A tryptophan on a helix of the Holliday junction resolvase marked the site for a 63-residue minibinder, alongside a largely hydrophobic strand and several arginines. All structures and binding outcomes described here were computed, not measured.

Target sequence: MANPNKAKGDRYERDVLAVAIEAGFDEARRTRPGRVEDQGDIHLQRAALDILQTKDVASPNWREFLDGLADQKDRAQAETAALVVKRRGVGGRPALHLAVLHLDDYLRLIRRLRTMEEDLW

Starting binder sequence: DEEEDVEPIVILLPDGSFALVFEFNGKGEQLRYYDKNGEYKFQSEVRPDIDEVLDELEDFLNQ

Structure prediction before any mutation:
């Protein structure tokens, strides 16, 4: 793999997978690159209920990435999808790791979370 | 790329704060930031793209 941008993207994808596993998604996995049917970079479960697309680029095409994520979500038939972006700071500021999603998807997530909390109480 | 219904986006930060980003029909982007308690704390100017409103947010957060 001679392309440094591809190597950088692959590394960030693996870093995000490790974070997901540490957060308790024991079956989280990377999807196979080069598949015809693109369903995102990471599935948080085998059933692909929650998917992630990762980006570590200098100038993200934010809305184009989110449009692509919506297509990936539809192909995977996922309930949620998020774009995970490493945004490098300038002037020695730390990098930010952002989870970016459409407002509807966020509201569905929050509504579902509140419903589960009501069931536990 | 017409004025299709452009849904606002949510950006989640690690400390539990978040931002909403709104597009103004090809005129630019504007960001509103809420702290971890959900209190509105900052609004960017309208800027040409999301990176510029995120730059304003980072400047605000580093004050």
């Amino acid at each position: 793999m001679a392309n440094p941008n591809k190597a950088k993207g692959d590394r960030y994808e693996r870093d995000v997978l490790a974070v997901a596993i540490e957060a308790g998604f024991d079956e989280a996995r990377r999807t196979r690159p080069g598949r015809v049917e693109d369903q995102g970079d990471i599935h948080l479960q085998r059933a692909a209920l929650d998917i992630l697309q990762t980006k570590d680029v200098a100038s993200p095409n934010w809305r184009e990435f989110l449009d692509g994520l919506a297509d990936q979500k539809d192909r995977a038939q996922a309930e949620t999808a998020a774009l995970v972006v490493k945004r490098r700071g300038v002037g020695g500021r730390p990098a930010l790791h952002l989870a970016v999603l459409h407002l509807d998807d966020y509201l569905r997530l929050i509504r579902r979370l509140r419903t589960m909390e009501e069931d536990l109480w | 790329d017409e004025e299709e219904d452009v849904e606002p986006i949510v950006i989640l930060l690690p400390d539990g704060s978040f931002a909403l980003v709104f597009e103004f029909n090809g005129k630019g982007e504007q960001l509103r930031y809420y702290d971890k308690n959900g209190e509105y704390k900052f609004q960017s100017e309208v800027r040409p793209d999301i990176d510029e409103v995120l730059d304003e947010l980072e400047d605000f957060l580093n004050q």

In the starting model, the binder's first strand paired with the target strand around Ala99 and Leu101, while its helix lay against target Trp62, Arg87 and Arg93. This design was the initial lead.

## Step 1: Positions 6, 13 and 51

The mutations were Val6Ile + Leu13Ile + Asp51Glu. Binder Val6 and Leu13 had grazed target Arg63 and Leu98, respectively, while Asp51 had hydrogen-bonded to target Trp62 and formed a salt bridge with Arg87. Predicted binding was comparable, and the current lead stayed. Glu51 preserved both interactions and reached target Pro60, suggesting room for either acid.

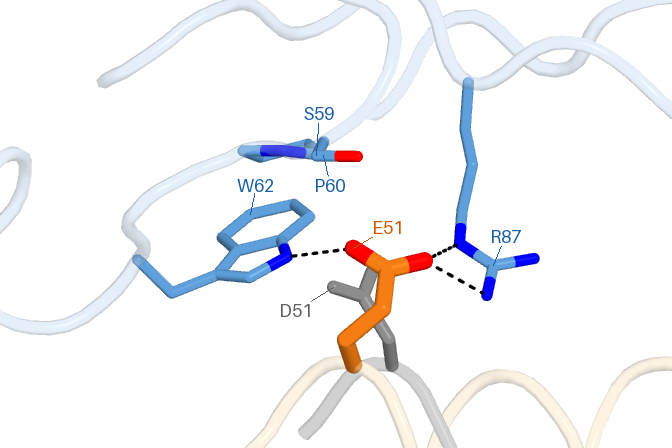
Asp51Glu near target Pro60, Trp62 and Arg87, with the old side chain gray, the new one orange and target residues blue. Dashes in these pictures mark polar contacts in a single prediction; the description keeps to bonds found in a majority of the models.

## Step 2: Positions 10, 50 and 62

In Val10Ala + Ile50Met + Asn62Phe, the outgoing binder valine had contacted target Leu103 and Tyr106, the isoleucine Trp62 and Arg63, and the asparagine Arg93. The predicted affinity exceeded that of the current lead, and all three mutations were carried forward. Ala10 kept its backbone hydrogen bond to target Leu101 and its Tyr106 contact, and Met50 stayed on Trp62. Binder Phe62 spread across target Arg93, Pro94 and Leu96. This broader nonpolar contact may have helped, although it was not tested alone.

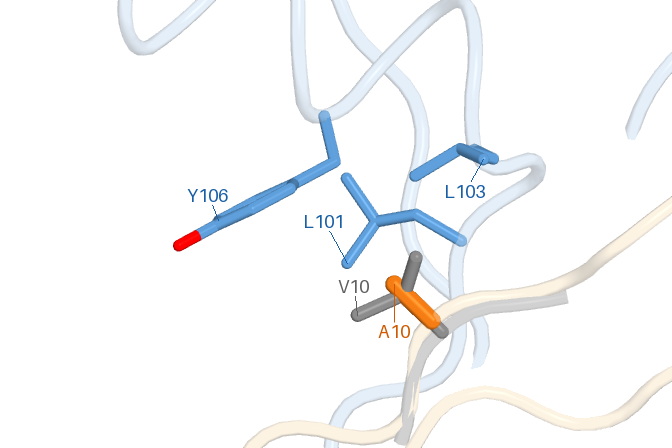
Val10Ala near target Leu101, Leu103 and Tyr106.

## Step 3: Positions 12, 54 and 62

Leu12Tyr + Leu54Phe + Phe62His altered three hydrophobic binder residues. Leu12 had hydrogen-bonded through its backbone to target Ala99 and rested on Leu101 and Tyr106. Leu54 had touched target Trp62, Arg87 and Leu98, and Phe62 had covered the patch around Pro94. Modelled affinity fell far below that of the current lead, which was kept. No reliable binding pose emerged. Rings may have fitted the leucine sites poorly, and histidine offered a less hydrophobic surface.

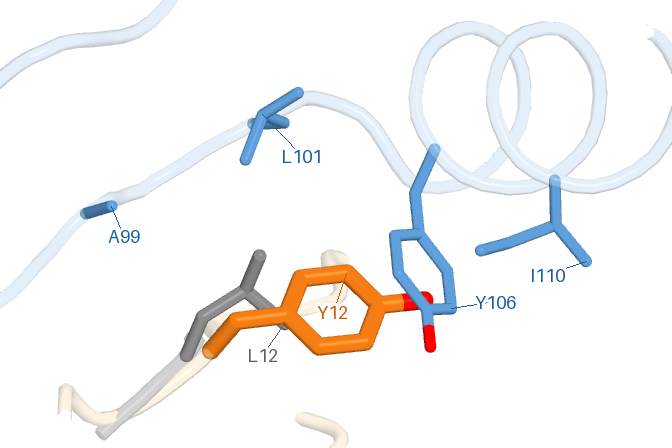
Leu12Tyr laid onto the earlier design's pose, near target Ala99, Leu101, Tyr106 and Ile110.

## Step 4: Positions 12 and 54

Leu12Phe + Leu54Gln replaced the same binder leucines, which had faced target Leu101 and Tyr106 on one side and Trp62, Arg87 and Leu98 on the other. Binding was expected to weaken greatly, and neither mutation was kept. The complex could not be modelled with confidence. A rigid ring at position 12 or a polar amide in the hydrophobic contact at position 54 could have been responsible.

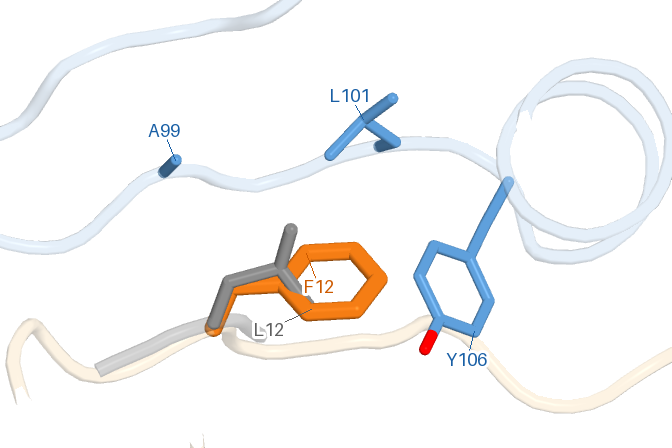
Leu12Phe laid onto the earlier design's pose, near target Ala99, Leu101 and Tyr106.

## Step 5: Positions 58 and 62

Glu58Lys + Phe62Tyr changed the end of the binder helix, where Glu58 had formed a salt bridge with target Arg87 and touched Leu96, and Phe62 had covered Arg93, Pro94 and Leu96. Predicted binding was far poorer, so the current lead stood. The pose became uncertain. Placing a positive charge beside the target's arginines was a plausible cause, though the added hydroxyl might also have contributed.

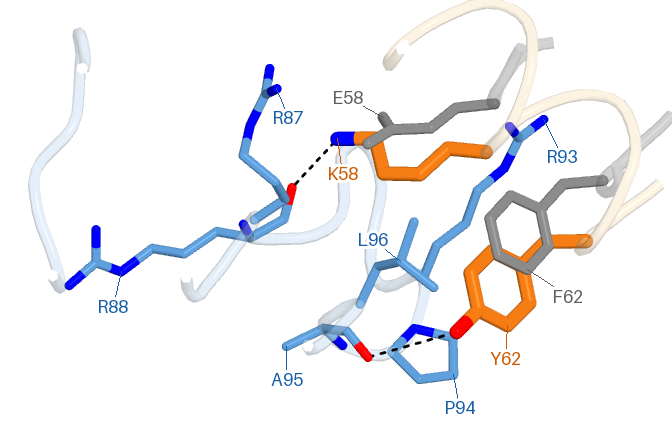
Phe62Tyr and Glu58Lys near target Arg87, Arg93, Pro94 and Leu96.

## Step 6: Positions 13, 51 and 58

Leu13Lys + Asp51Asn + Glu58Arg replaced a binder leucine that had brushed target Leu98 and two acids that had paired with target Arg87. The computed affinity trailed the current lead by a wide margin, and the variant was dropped. It gave no dependable pose. Removing two negative charges and adding two positive ones probably suited this basic surface badly.

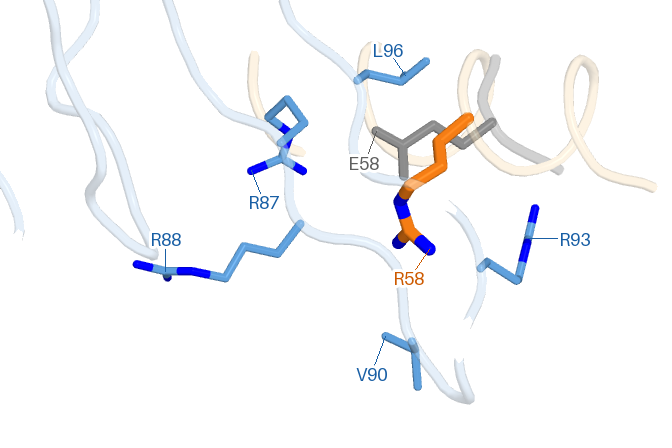
Glu58Arg near target Arg87, Arg88, Arg93 and Leu96.

## Step 7: Positions 12 and 59

In Leu12Glu + Asp59Phe, the original binder leucine had lain against target Leu101 and Tyr106, and the aspartate had formed a salt bridge with Arg93. Predicted affinity diminished, leaving the current lead in place. No pose was well supported. The pair put a charge at a hydrophobic site and removed one beside an arginine, and either could have been costly.

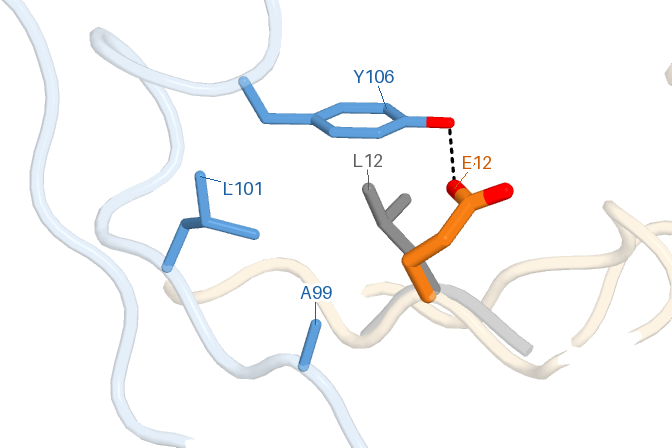
Leu12Glu near target Ala99, Leu101 and Tyr106.

## Step 8: Positions 8 and 9

Pro8Lys + Ile9Tyr changed the start of the binder's first strand. Pro8 had made side-chain contact and a backbone hydrogen bond with target Leu103, and Ile9 had touched Leu66. Binding was expected to strengthen greatly, and this variant became the current lead. Lys8 kept only the backbone bond, while Tyr9 contacted target His102 as well as Leu66. The ring may have filled this surface better, and removing proline may have eased strand pairing, but the effects were not separated.

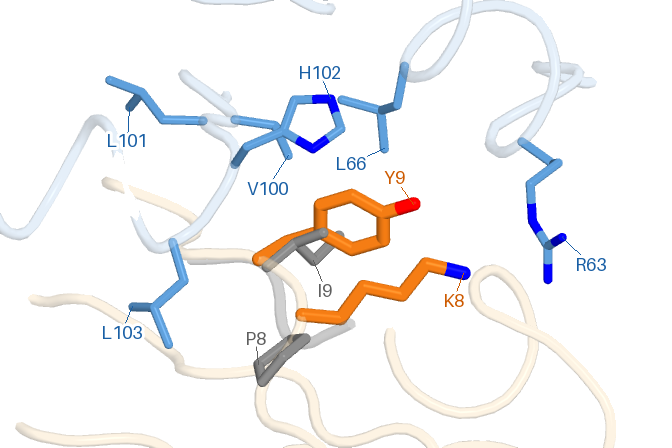
Ile9Tyr and Pro8Lys near target Arg63, Leu66, His102 and Leu103.

## Step 9: Position 7

Glu7Ala replaced a binder loop residue that had no lasting target contact in the current lead. Predicted binding was better, and the mutation was carried forward. Ala7 settled against target Leu103. Because this mutation was made alone, the gain belonged to it, probably because a small nonpolar side chain suited the leucine. It also removed an acid that had lain near target Asp104 in the starting model.

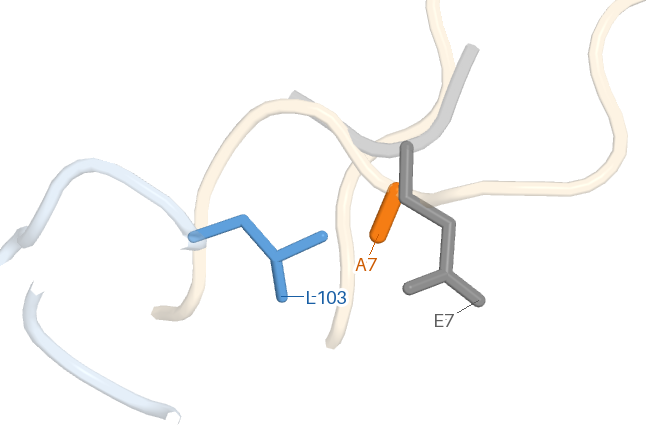
Glu7Ala beside target Leu103.

## Step 10: Positions 4, 20 and 22

Glu4Asn + Leu20Phe + Phe22Tyr changed one loop residue and two on the binder's second strand, none of which had consistently touched the target. The modelled affinity roughly equalled that of the current lead, which was retained. Phe20 reached target Tyr106, whereas Asn4 and Tyr22 remained unengaged. The new aromatic contact brought no evident benefit in this combination.

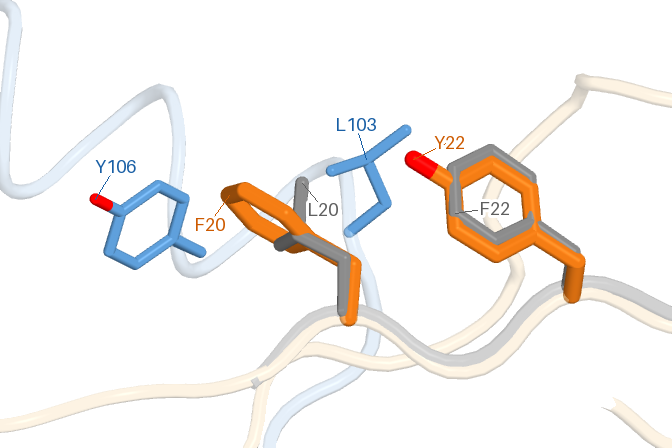
Leu20Phe and Phe22Tyr with target Leu103 and Tyr106.

## Step 11: Positions 37 and 49

Asn37Tyr + Asp49Thr replaced two binder loop residues that had lacked stable target contacts. Predicted affinity was essentially maintained, and the current lead was unchanged. Neither new side chain engaged the target, which probably explained the tolerance.

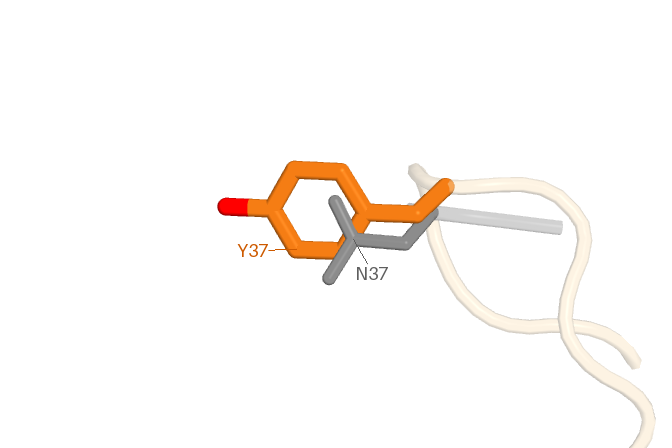
Asn37Tyr, with no target residue close enough to be drawn.

## Step 12: Positions 12, 18 and 62

The mutations were Leu12Lys + Phe18Leu + Phe62Lys. Binder Leu12 had contacted target Leu101 and Tyr106, Phe18 had grazed Tyr106, and Phe62 had rested on Arg93 and Pro94. Binding was expected to weaken sharply, and the set was discarded. Lys12 kept its backbone bond but lost target Leu101, and Lys62 brought a like charge close to Arg93. These changes apparently outweighed a firmer contact between binder Leu18 and target Tyr106 and a new salt bridge from binder Glu58 to Arg93.

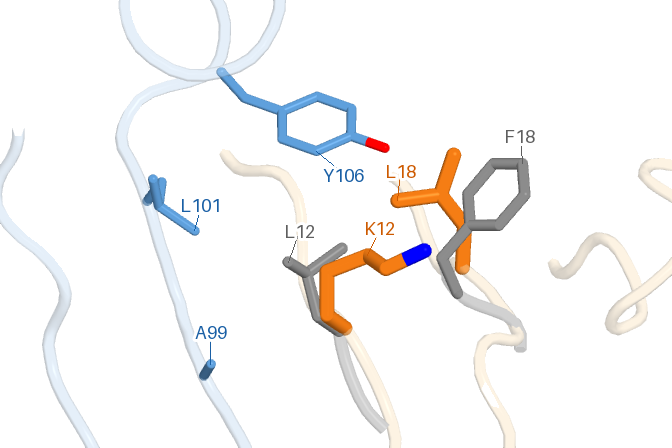
Leu12Lys and Phe18Leu near target Ala99, Leu101 and Tyr106.

## Step 13: Positions 39 and 48

Glu39Asn + Pro48Lys altered binder loop positions that had made no regular contact with the target. Predicted binding was similar, so the current lead remained. Both new residues stayed clear of the interface, suggesting that added positive charge was tolerated away from the target's arginines.

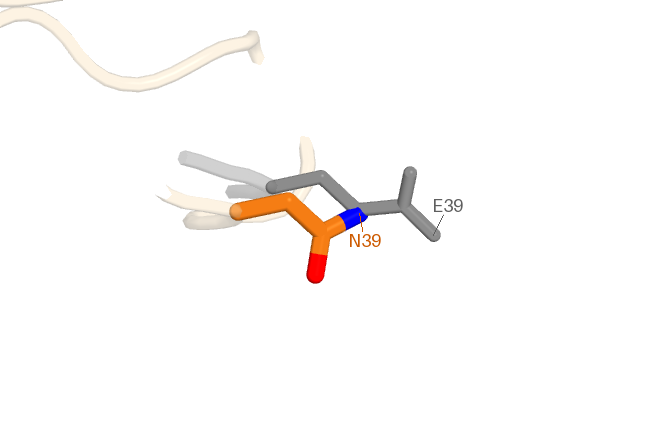
Glu39Asn, with no target residue near enough to be shown.

## Step 14: Positions 1, 20 and 52

Asp1Ser + Leu20Phe + Glu52Gln replaced three binder residues without persistent target contacts. The computed affinity surpassed that of the current lead, and all three were carried forward. Only Phe20 gained a contact, again with target Tyr106. Because the same mutation had accompanied an unchanged outcome in step 10, the contacts did not fully explain the gain.

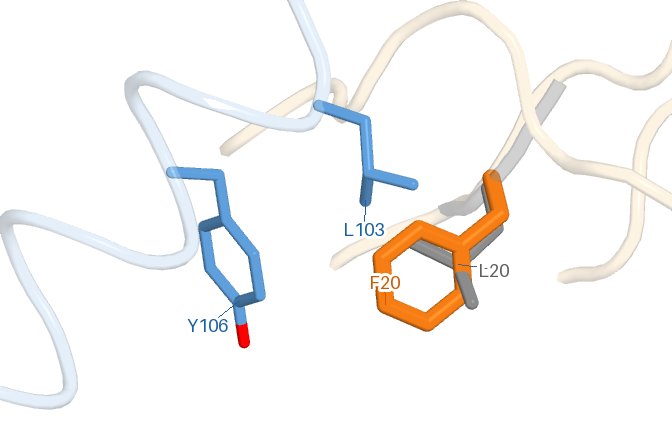
Leu20Phe near target Leu103 and Tyr106.

## Step 15: Positions 29 and 54

In Glu29Lys + Leu54Val, the outgoing binder glutamate had lightly touched target Arg63, and the leucine had contacted Trp62, Arg87 and Leu98. Predicted affinity declined, and the current lead was kept. Lys29 placed a positive charge near target Arg63, whose salt bridge with binder Glu23 disappeared. The shorter Val54 no longer reached target Leu98, and binder Asp51 lost its backbone hydrogen bond with Arg87. Both repulsion and looser packing may have contributed.

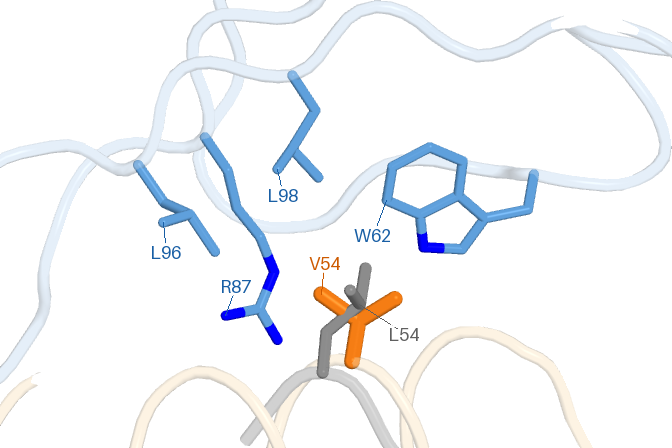
Leu54Val near target Trp62, Arg87, Leu96 and Leu98.

## Step 16: Positions 11, 12 and 62

The mutations were Ile11Leu + Leu12Val + Phe62Glu. Binder Ile11 had touched target Leu98 and Val100, Leu12 had touched Leu101 and Tyr106, and Phe62 had touched Arg93 and Pro94. Binding was expected to weaken, and the variant was not adopted. Leu11 lost target Leu98, and Val12 kept only its backbone bond. Binder Glu62 and Glu58 formed salt bridges with target Arg93, but these apparently did not compensate for the lost hydrophobic packing.

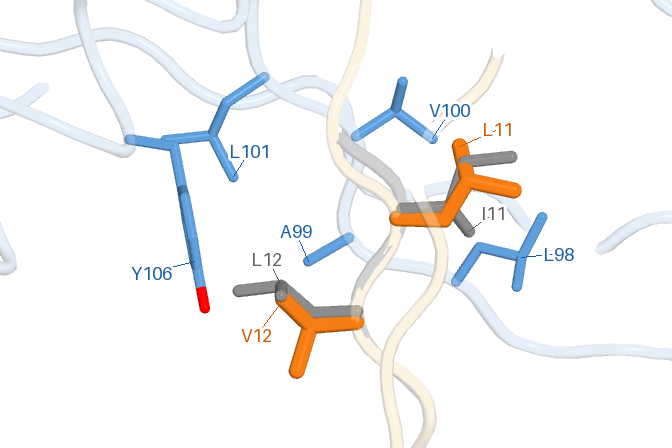
Leu12Val and Ile11Leu near target Leu98, Val100, Leu101 and Tyr106.

## Step 17: Position 52

Gln52Glu restored the original acid at a binder helix position that had lacked steady target contact. Predicted binding was comparable, and the current lead kept its glutamine. Glu52 was likewise unengaged, suggesting that this position had contributed little to the gain in step 14.

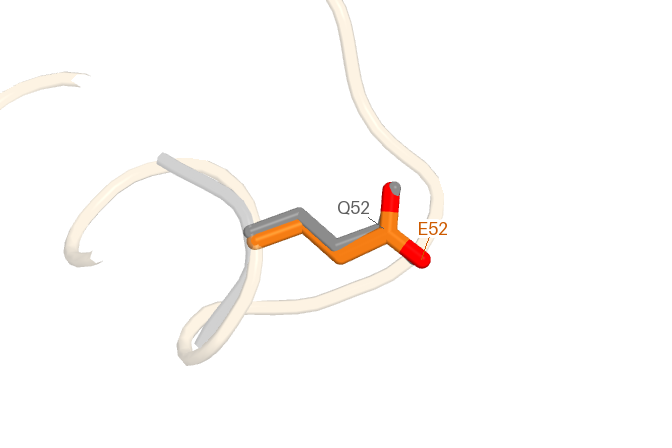
Gln52Glu, with no target residue within drawing range.

## The final design and the target's preferences

The best design overall came from step 14 and carried Asp1Ser + Glu7Ala + Pro8Lys + Ile9Tyr + Val10Ala + Leu20Phe + Ile50Met + Glu52Gln + Asn62Phe. It was predicted to bind far better than the starting design, with a confidently modelled interface.

Final binder sequence: SEEEDVAKYAILLPDGSFAFVFEFNGKGEQLRYYDKNGEYKFQSEVRPDMDQVLDELEDFLFQ

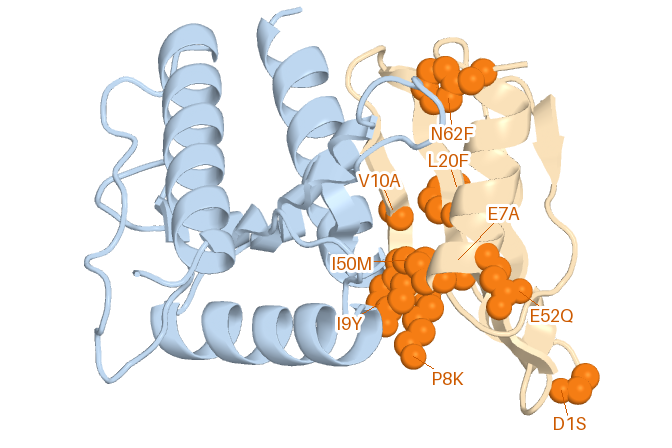
The whole final complex, with the target pale blue, the binder pale orange and side chains that differ from the start as orange spheres.

The predictions favored a binder strand whose positions 8, 10 and 12 paired through the backbone with target Leu103, Leu101 and Ala99. Its preferred side chains were mostly nonpolar or aromatic: Ala7 against target Leu103, Tyr9 across Leu66, Val100 and His102, Ile11 on Leu98 and Val100, and Leu12 on Leu101 and Tyr106.

On the binder helix, the models favored hydrophobic Met50 and Leu54 against target Trp62, and Phe62 over Arg93 and Pro94. Acids complemented the target's arginines, with binder Asp51, Asp55 and Glu58 at Arg87, Asp59 at Arg93 and, from the second strand, Glu23 at Arg63.

Every variant that replaced binder Leu12, Leu54 or Phe62 was predicted to bind worse, although each carried other mutations too. The predictions thus argued against changing the size or polarity of these side chains, and against positive charge at binder positions 29, 58 and 62. Lys8 was nevertheless accommodated near target Arg63, and loop positions away from the interface tolerated varied chemistry.